# Side-chain replacements in a minibinder against Lipoprotein 13

The target was Lipoprotein 13 from an unclassified Achromobacter.

Target sequence: MSRQQASRIARRVTAGAALAVTLAACGSSRLDGVPVDWPGFREPRLPMAPSDPAQCPDLAGPYRIQGEFRTGERDASLDDLGRFLAWTLYLPGMGQGEARAWNPAPGASVAFASDAQAWRALLRDGRGGKLEGRLPDAASPADGLVDPARSQVMLVSGCAQGRLWISAREDWRQHESQGVRRHVAMLRPEGGGLLLTVRRESDSIGMLLPWYSNDSRVSQYWFAPAAP

Starting binder sequence: MTYREIFEEYQEFLKELASSDSPDEYQKISEASSQLYDIFLKELIERIKEGINDEETKEIKAMQDEAFDLMEKVRFYYQENGSIKGFFDQ

Predicted starting complex, target first:
């Protein structure tokens, strides 16, 4: 497979303008102040930021799941932090059936914990139910493989500049439609709560009445602290 | 290099990985499949934007569908056997 042909073809697709409050919007790869390297073809990696365990945030918790929009473009997938982690990112370790059954009651929350170099997310549904997802270290991307029906997902995480970052790629097909979605999320403490900045890039097609979609958006949402 | 040749190189790469005893074989196949999807998806988007739906465009789409079908079978085989070794020997 020719690397030059692959690179030439890959560069023909035009995403919409990236939009982020903390990024230099004129073609910058920064997200919430952190540089993100978007890989070309034949690089066996996800969009990546630098990772240094000494630069991990002090994420308290738990946090409420109801998101408060801050800036960028609104994104309904961020209205429920638990659903974002379970349904949009497909965090490894949750169990696909259990994740799809996420149905929060009042009092639902999300917490983050770290041991050694591995982060985890704990989702509580507010009625005694719990889901736990893993955030595999970027050095061990095989641990981030999750295969929901009709898609392939790879997810890793790291720490930079006081942010916990998550990078996920989903390749999907449904009937005559198919596409790719990439998410990079930056998490940091802010005002006693959690500030989440997400860049989503999506390319998709349908061949029936041919249509295509190139979508690039940046959204920032805040999640208030929840009672323990 | 034609899109058929790119697809054939991808298939040969998967066969090579599946014949090895590499502990990261499934990850490498998954990454290679994602890279192929990206090449073909971006080309199909460009052709749709230009209003092109000729025979070559349909062939590119069919090859991408073949790649998805292949990876679905690879996933099931891996789930059943804990390895992709021997997948192409059937």
């Amino acid at each position: 497979m020719s690397r030059q042909q692959a690179s030439r073809i890959a560069r023909r697709v035009t995403a919409g303008a990236a939009l982020a409050v903390t990024l230099a919007a004129c073609g910058s790869s920064r997200l919430d102040g952190v540089p993100v390297d978007w890989p070309g073809f034949r690089e066996p990696r996800l969009p990546m930021a630098p990772s240094d365990p000494a630069q991990c945030p002090d994420l308290a918790g738990p946090y409420r799941i109801q998101g408060e929009f801050r800036t960028g473009e609104r994104d309904a997938s961020l209205d429920d932090l638990g659903r974002f982690l379970a349904w949009t990112l497909y965090l490894p370790g949750m169990g696909q059936g259990e994740a799809r059954a996420w149905n929060p009651a009042p009092g639902a929350s999300v917490a983050f914990a770290s041991d050694a170099q591995a982060w985890r997310a704990l989702l509580r549904d507010g009625r005694g139910g719990k889901l736990e997802g893993r955030l595999p270290d970027a050095a061990s991307p095989a641990d981030g493989l999750v295969d929901p029906a009709r898609s392939q997902v790879m997810l890793v995480s790291g720490c930079a500049q006081g942010r916990l970052w998550i990078s996920a790629r989903e390749d999907w097909r449904q009937h005559e439609s198919q596409g790719v979605r990439r998410h990079v999320a930056m998490l940091r403490p802010e005002g006693g709560g959690l500030l989440l900045t997400v860049r989503r890039e999506s390319d998709s097609i349908g061949m029936l009445l041919p249509w295509y979609s190139n979508d690039s958006r940046v959204s920032q949402y805040w999640f208030a602290p929840a009672a323990p | 290099m034609t899109y058929r040749e790119i697809f054939e190189e991808y298939q040969e790469f998967l066969k090579e990985l599946a014949s090895s005893d590499s502990p990261d074989e499934y990850q490498k196949i998954s990454e290679a499949s994602s890279q192929l999807y990206d090449i073909f998806l971006k080309e199909l988007i460009e052709r749709i934007k230009e209003g092109i739906n000729d025979e070559e465009t349909k062939e590119i789409k069919a090859m991408q569908d073949e790649a998805f079908d292949l990876m679905e079978k690879v996933r099931f085989y891996y789930q059943e056997n804990g390895s992709i070794k021997g997948f192409f020997d059937q």

Nothing was measured in the laboratory; all structures and effects on binding were computed predictions.

Trial 1. Once K to R at position 42 was in the binder, predicted affinity was far lower, and the starting design remained the baseline. The lysine, on helix 2, had sat near the like charge of target R182. The arginine lay against target R42 instead, and the binder shifted, separating its L44 from target I205 and its I48 from target W211. Losing that hydrophobic packing may explain the decline.

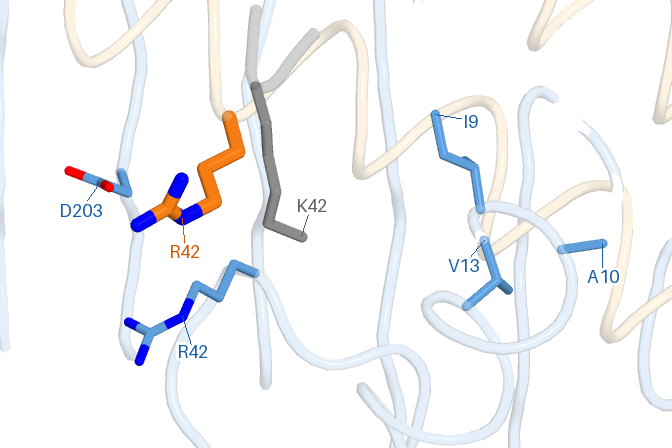
K to R at position 42, with the old side chain gray, the new one orange, and target residues including R42 and D203 blue. Each close-up shows one of several predicted models, with close polar atoms joined by dashes; a bond that most other predictions lack is treated as absent in the text.

Trial 2. With N to M at position 53, the binder's modelled hold on the target was stronger, and this variant became the baseline. The loop asparagine had only grazed target M207, whereas methionine nestled against both M207 and P210. A flexible, nonpolar side chain probably suited this hydrophobic patch better than an amide, although the pose also moved.

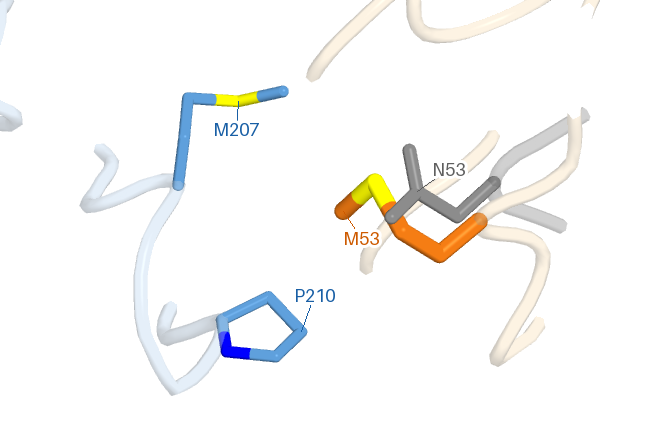
N to M at position 53 beside target M207 and P210, with the old binder laid onto the new pose.

Trial 3. For D to P at position 65 with Y to F at position 78, the predicted outcome was a large loss of affinity, and neither was kept. Both sites lay on helix 3, where D65 had formed a salt bridge and a backbone hydrogen bond with target R173, while Y78 had no consistent partner. The variant could not be placed reliably on the target. Proline removes the charge and tends to break helices, making it the likelier cause, though it was not tested alone.

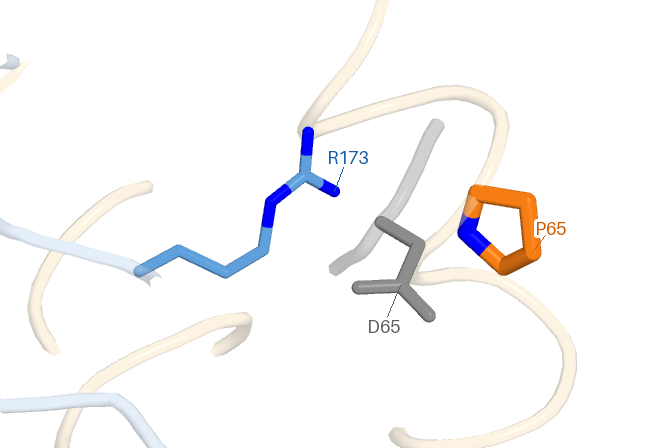
D to P at position 65 near target R173, with the variant laid onto the earlier pose.

Trial 4. With S to F at position 34 and Q to N at position 35, computed affinity was roughly maintained, and the baseline stood. On helix 2, phenylalanine traded the serine's hydrogen bond to target D171 for broad contact with target Q152, V153, M154, R169 and D171. The shorter amide at position 35 still touched target P44 but no longer reached A10. Gains and losses may have cancelled.

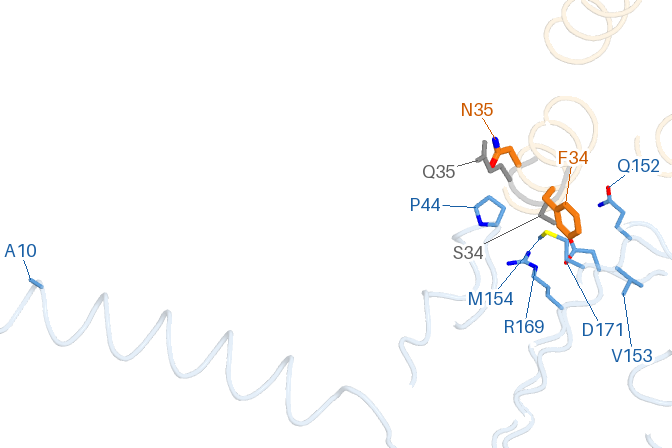
S to F at position 34 and Q to N at position 35, with target A10, P44, M154 and D171.

Trial 5. Y to R at position 37 amounted to a large predicted setback and was dropped. This helix 2 tyrosine had rested on target D171, G179 and V180 and hydrogen-bonded to the backbone of target W172 and G179. Arginine made a salt bridge with D171 but gave up the other partners, and in the altered pose binder E72 lost its bridge to target R173. The new charge pair apparently could not replace the ring's packing and hydrogen bonds.

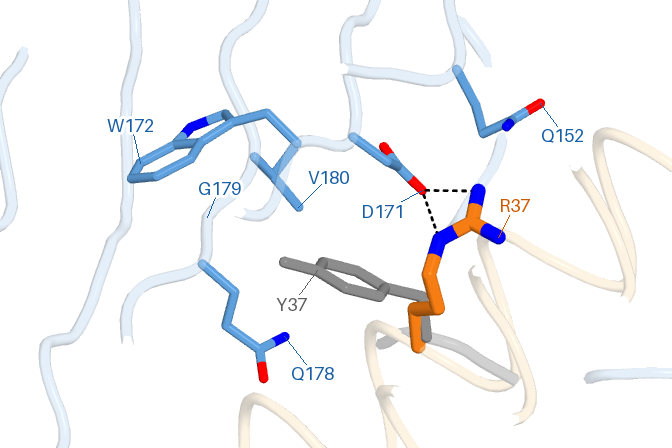
Y to R at position 37 among target D171, W172, G179 and V180.

Trial 6. The replacement Q to I at position 27 was predicted to leave affinity about the same and was not adopted. On helix 2, isoleucine settled against target P141, which glutamine had scarcely reached. Elsewhere, binder Q64 lost its hydrogen bond to target Q178, perhaps offsetting the added packing.

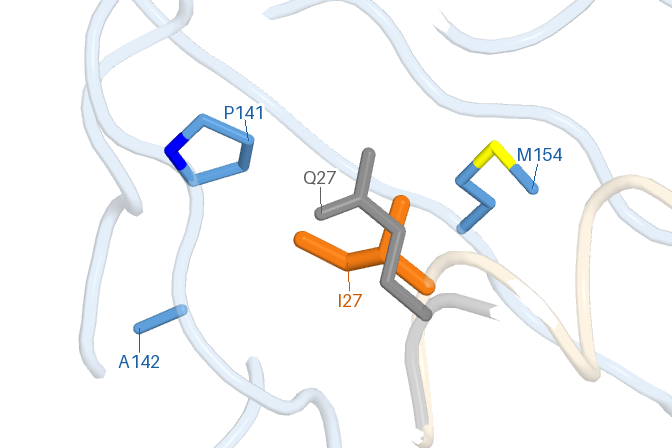
Q to I at position 27 near target P141, A142 and M154.

Trial 7. Once S to F at position 34 and Q to W at position 64 were in the sequence, expected affinity was higher, and both entered the baseline. Phenylalanine covered target Q152, V153, M154 and D171, while tryptophan, on helix 3, lay against target R173 and Q178. Each exchanged a hydrogen bond for aromatic packing. The binder also repositioned, bringing its Y26 and S30 to target P141 while its Y37 lost hydrogen bonds to the target backbone. Greater surface burial plausibly helped, but neither replacement was tested alone.

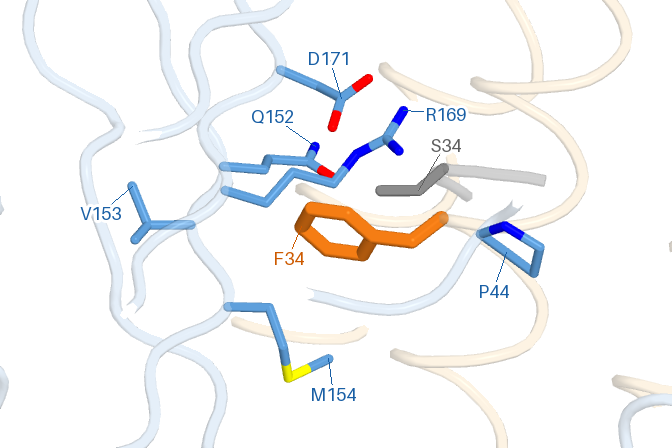
S to F at position 34, with target Q152, V153, M154 and D171.

Trial 8. In the variant with Q to E at position 27 and L to F at position 44, the predicted hold was much weaker, so the baseline stayed. On helix 2, Q27 had hydrogen-bonded to the backbone of target A139, and L44 had touched target I205. No trustworthy arrangement of the new complex emerged. Glutamate cannot donate a hydrogen bond as glutamine does, and phenylalanine might have crowded I205, but both explanations are conjecture.

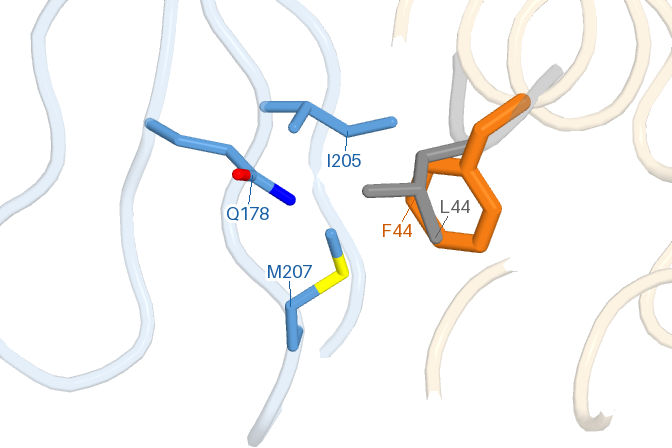
L to F at position 44 beside target Q178, I205 and M207.

Trial 9. For I to G at position 6 with D to S at position 38, the prediction was essentially no change in affinity, and neither was carried forward. Position 6, on helix 1, had no stable target contact in either form. On helix 2, serine replaced salt bridges to target R169 and R182 with a hydrogen bond to R169, suggesting that those bridges contributed little net benefit here.

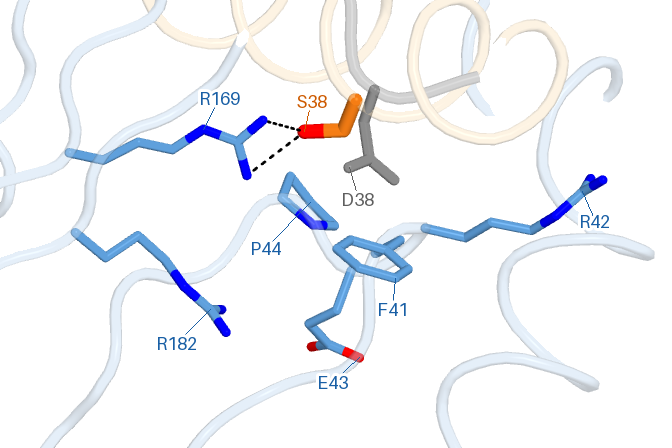
D to S at position 38 near target P44, R169 and R182.

Trial 10. With Q to I at position 27 and S to V at position 30, modelled affinity increased, giving a new baseline. Isoleucine gave up the hydrogen bond to target A139 and leaned on target P141 and M154. Valine, about a turn along helix 2, met M154 in the shifted pose, whereas serine had touched P141. The pair seemed to form a small hydrophobic cluster around that methionine. The same isoleucine had been neutral in trial 6, so any benefit from it may have required the valine or the intervening replacements.

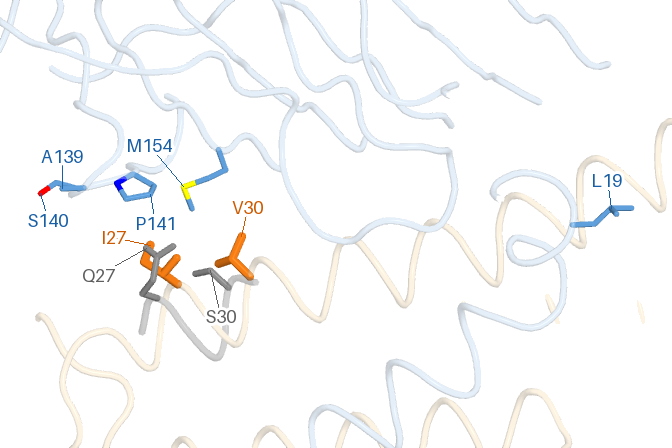
Q to I at position 27 and S to V at position 30, with target A139, P141 and M154.

Trial 11. E to W at position 16 with F to M at position 68 was a major predicted setback, and both were discarded. On helix 1, tryptophan reached target M1 and A6, where glutamate had made no lasting contact. On helix 3, methionine retained target Q152, D171 and R173 but lost the ring's contacts with R150, S151 and W172. Binder W64 also parted from R173. Removing the broad aromatic contact was a plausible cause, though the tryptophan could not be excluded.

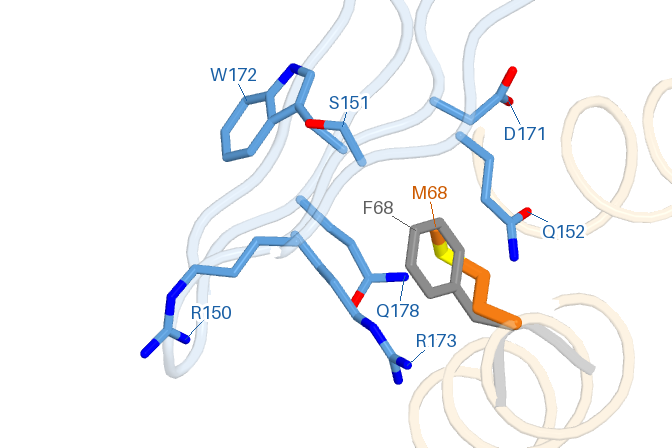
F to M at position 68 among target R150, S151, Q152, W172 and R173.

Trial 12. The replacements I to T at position 45 and K to M at position 61 left computed affinity about level, and the baseline was retained. The smaller threonine, on helix 2, kept contact with target Y212 but not D203. Methionine, on helix 3, lost the lysine's hydrogen bond to target Q178 yet preserved packing against Q178 and M207 and added S177. The lysine's hydrocarbon portion may therefore have mattered more than its charge.

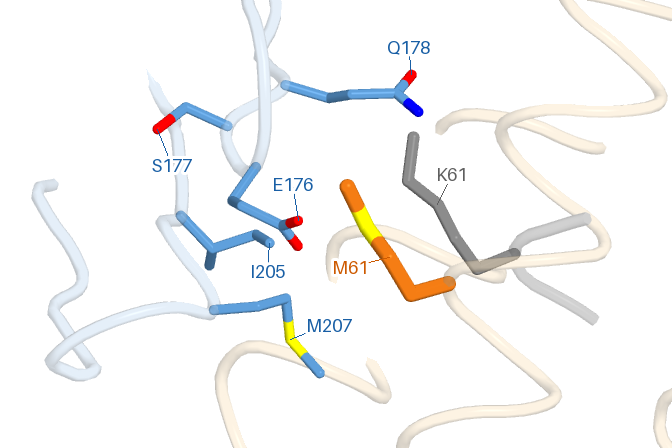
K to M at position 61 beside target S177, Q178 and M207.

Trial 13. Once D to E at position 38 and M to N at position 71 were introduced, predicted affinity was far lower, and the pair was rejected. Glutamate kept the salt bridge to target R169 but lost the one to R182. Asparagine, on helix 3, hydrogen-bonded to target Q152, which methionine had only brushed. The pose moved, and binder L41 left target Q178. These modest contact changes did not readily explain so large a decline.

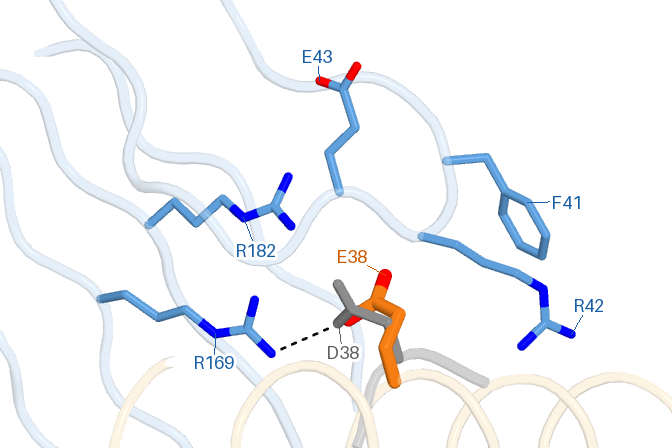
D to E at position 38 near target R42, R169 and R182.

Trial 14. In the variant with I to M at position 27 and F to Y at position 34, the modelled hold was about unchanged, and neither was adopted. Methionine met target P141 and M154, as isoleucine had. Tyrosine preserved the ring's packing against target P44, M154 and R169 and added D171, though a backbone hydrogen bond to R169 disappeared. Both sites appeared to tolerate chemically similar side chains.

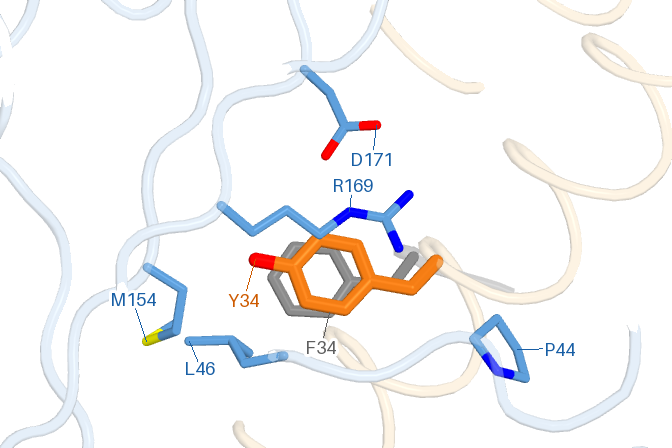
F to Y at position 34 among target P44, M154, R169 and D171.

Trial 15. For V to K at position 30 with I to A at position 45, the predicted outcome was a loss of affinity, and the baseline held. Lysine still touched target M154 and added a salt bridge to target D147 and a hydrogen bond to the backbone of target V153. Alanine kept target Y212 but lost D203. As the binder moved, its F34 left target P44 and its L41 left target Q178. The new polar contacts may not have repaid the cost of desolvating lysine and shrinking residue 45, but the two effects were not separated.

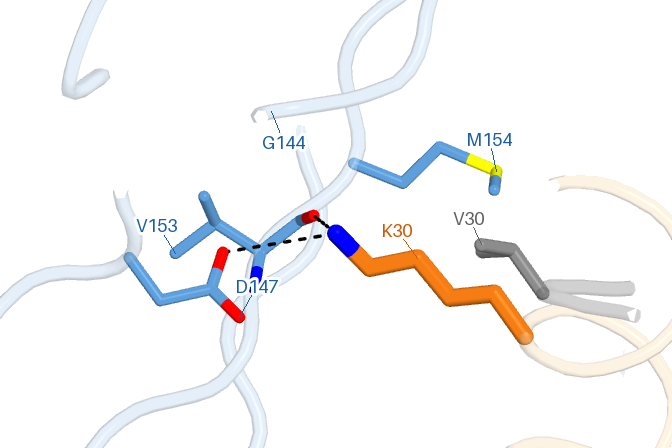
V to K at position 30 near target D147, V153 and M154.

Trial 16. With D to E at position 38 alone, expected affinity was approximately maintained, and the baseline kept its aspartate. Glutamate bridged to both target R169 and R182 and also lay against target R42, E43 and P44. Since it was tolerated on the same baseline, the decline in trial 13 probably arose from asparagine at position 71, alone or in combination with it.

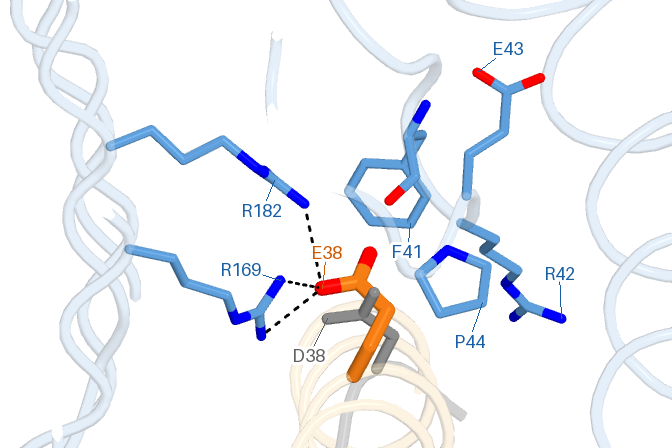
D to E at position 38, with target R42, E43, P44, R169 and R182.

The best design overall came from trial 10 and was predicted to be far better than the start. It carried Q to I at position 27, S to V at position 30, S to F at position 34, N to M at position 53 and Q to W at position 64.

Final binder sequence: MTYREIFEEYQEFLKELASSDSPDEYIKIVEASFQLYDIFLKELIERIKEGIMDEETKEIKAMWDEAFDLMEKVRFYYQENGSIKGFFDQ

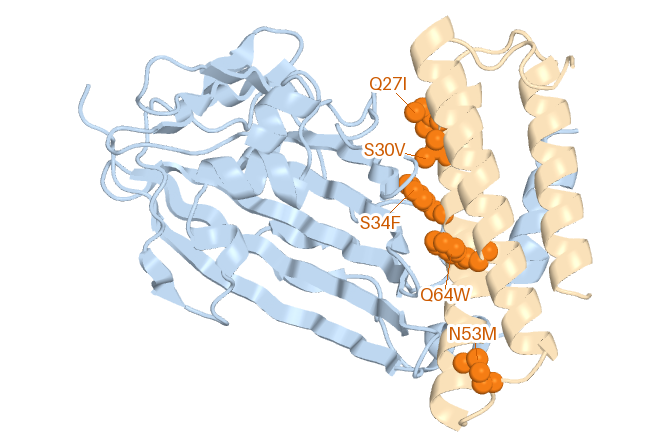
The whole final complex, with the target pale blue, the binder pale orange and side chains that differ from the start as orange spheres.

The predictions favored a binder that spread nonpolar and aromatic surface along helices 2 and 3. On helix 2, this meant hydrophobic residues at positions 27 and 30 and a ring at 34, all gathered around target M154, with tyrosine at 37 against target D171. Binder L41, L44, I45 and I48, joined by the loop methionine at 53, covered the patch formed by target I205, M207, P210, W211 and Y212. On helix 3, the favored design placed the rings of W64 and F68 against target R173, whose charge was paired with binder D65 and D69. Binder position 38 was more permissive, accepting glutamate or serine, and threonine at 45 with methionine at 61 was also tolerated.

The predictions clearly disfavored arginine at binder positions 37 and 42. Proline at 65, methionine at 68, asparagine at 71, glutamate at 27 with phenylalanine at 44, and lysine at 30 with alanine at 45 also looked best avoided, although that evidence came from paired replacements. A new salt bridge or hydrogen bond did not ensure better predicted binding, whereas every retained replacement exchanged a polar side chain for a more hydrophobic one that lay against the target.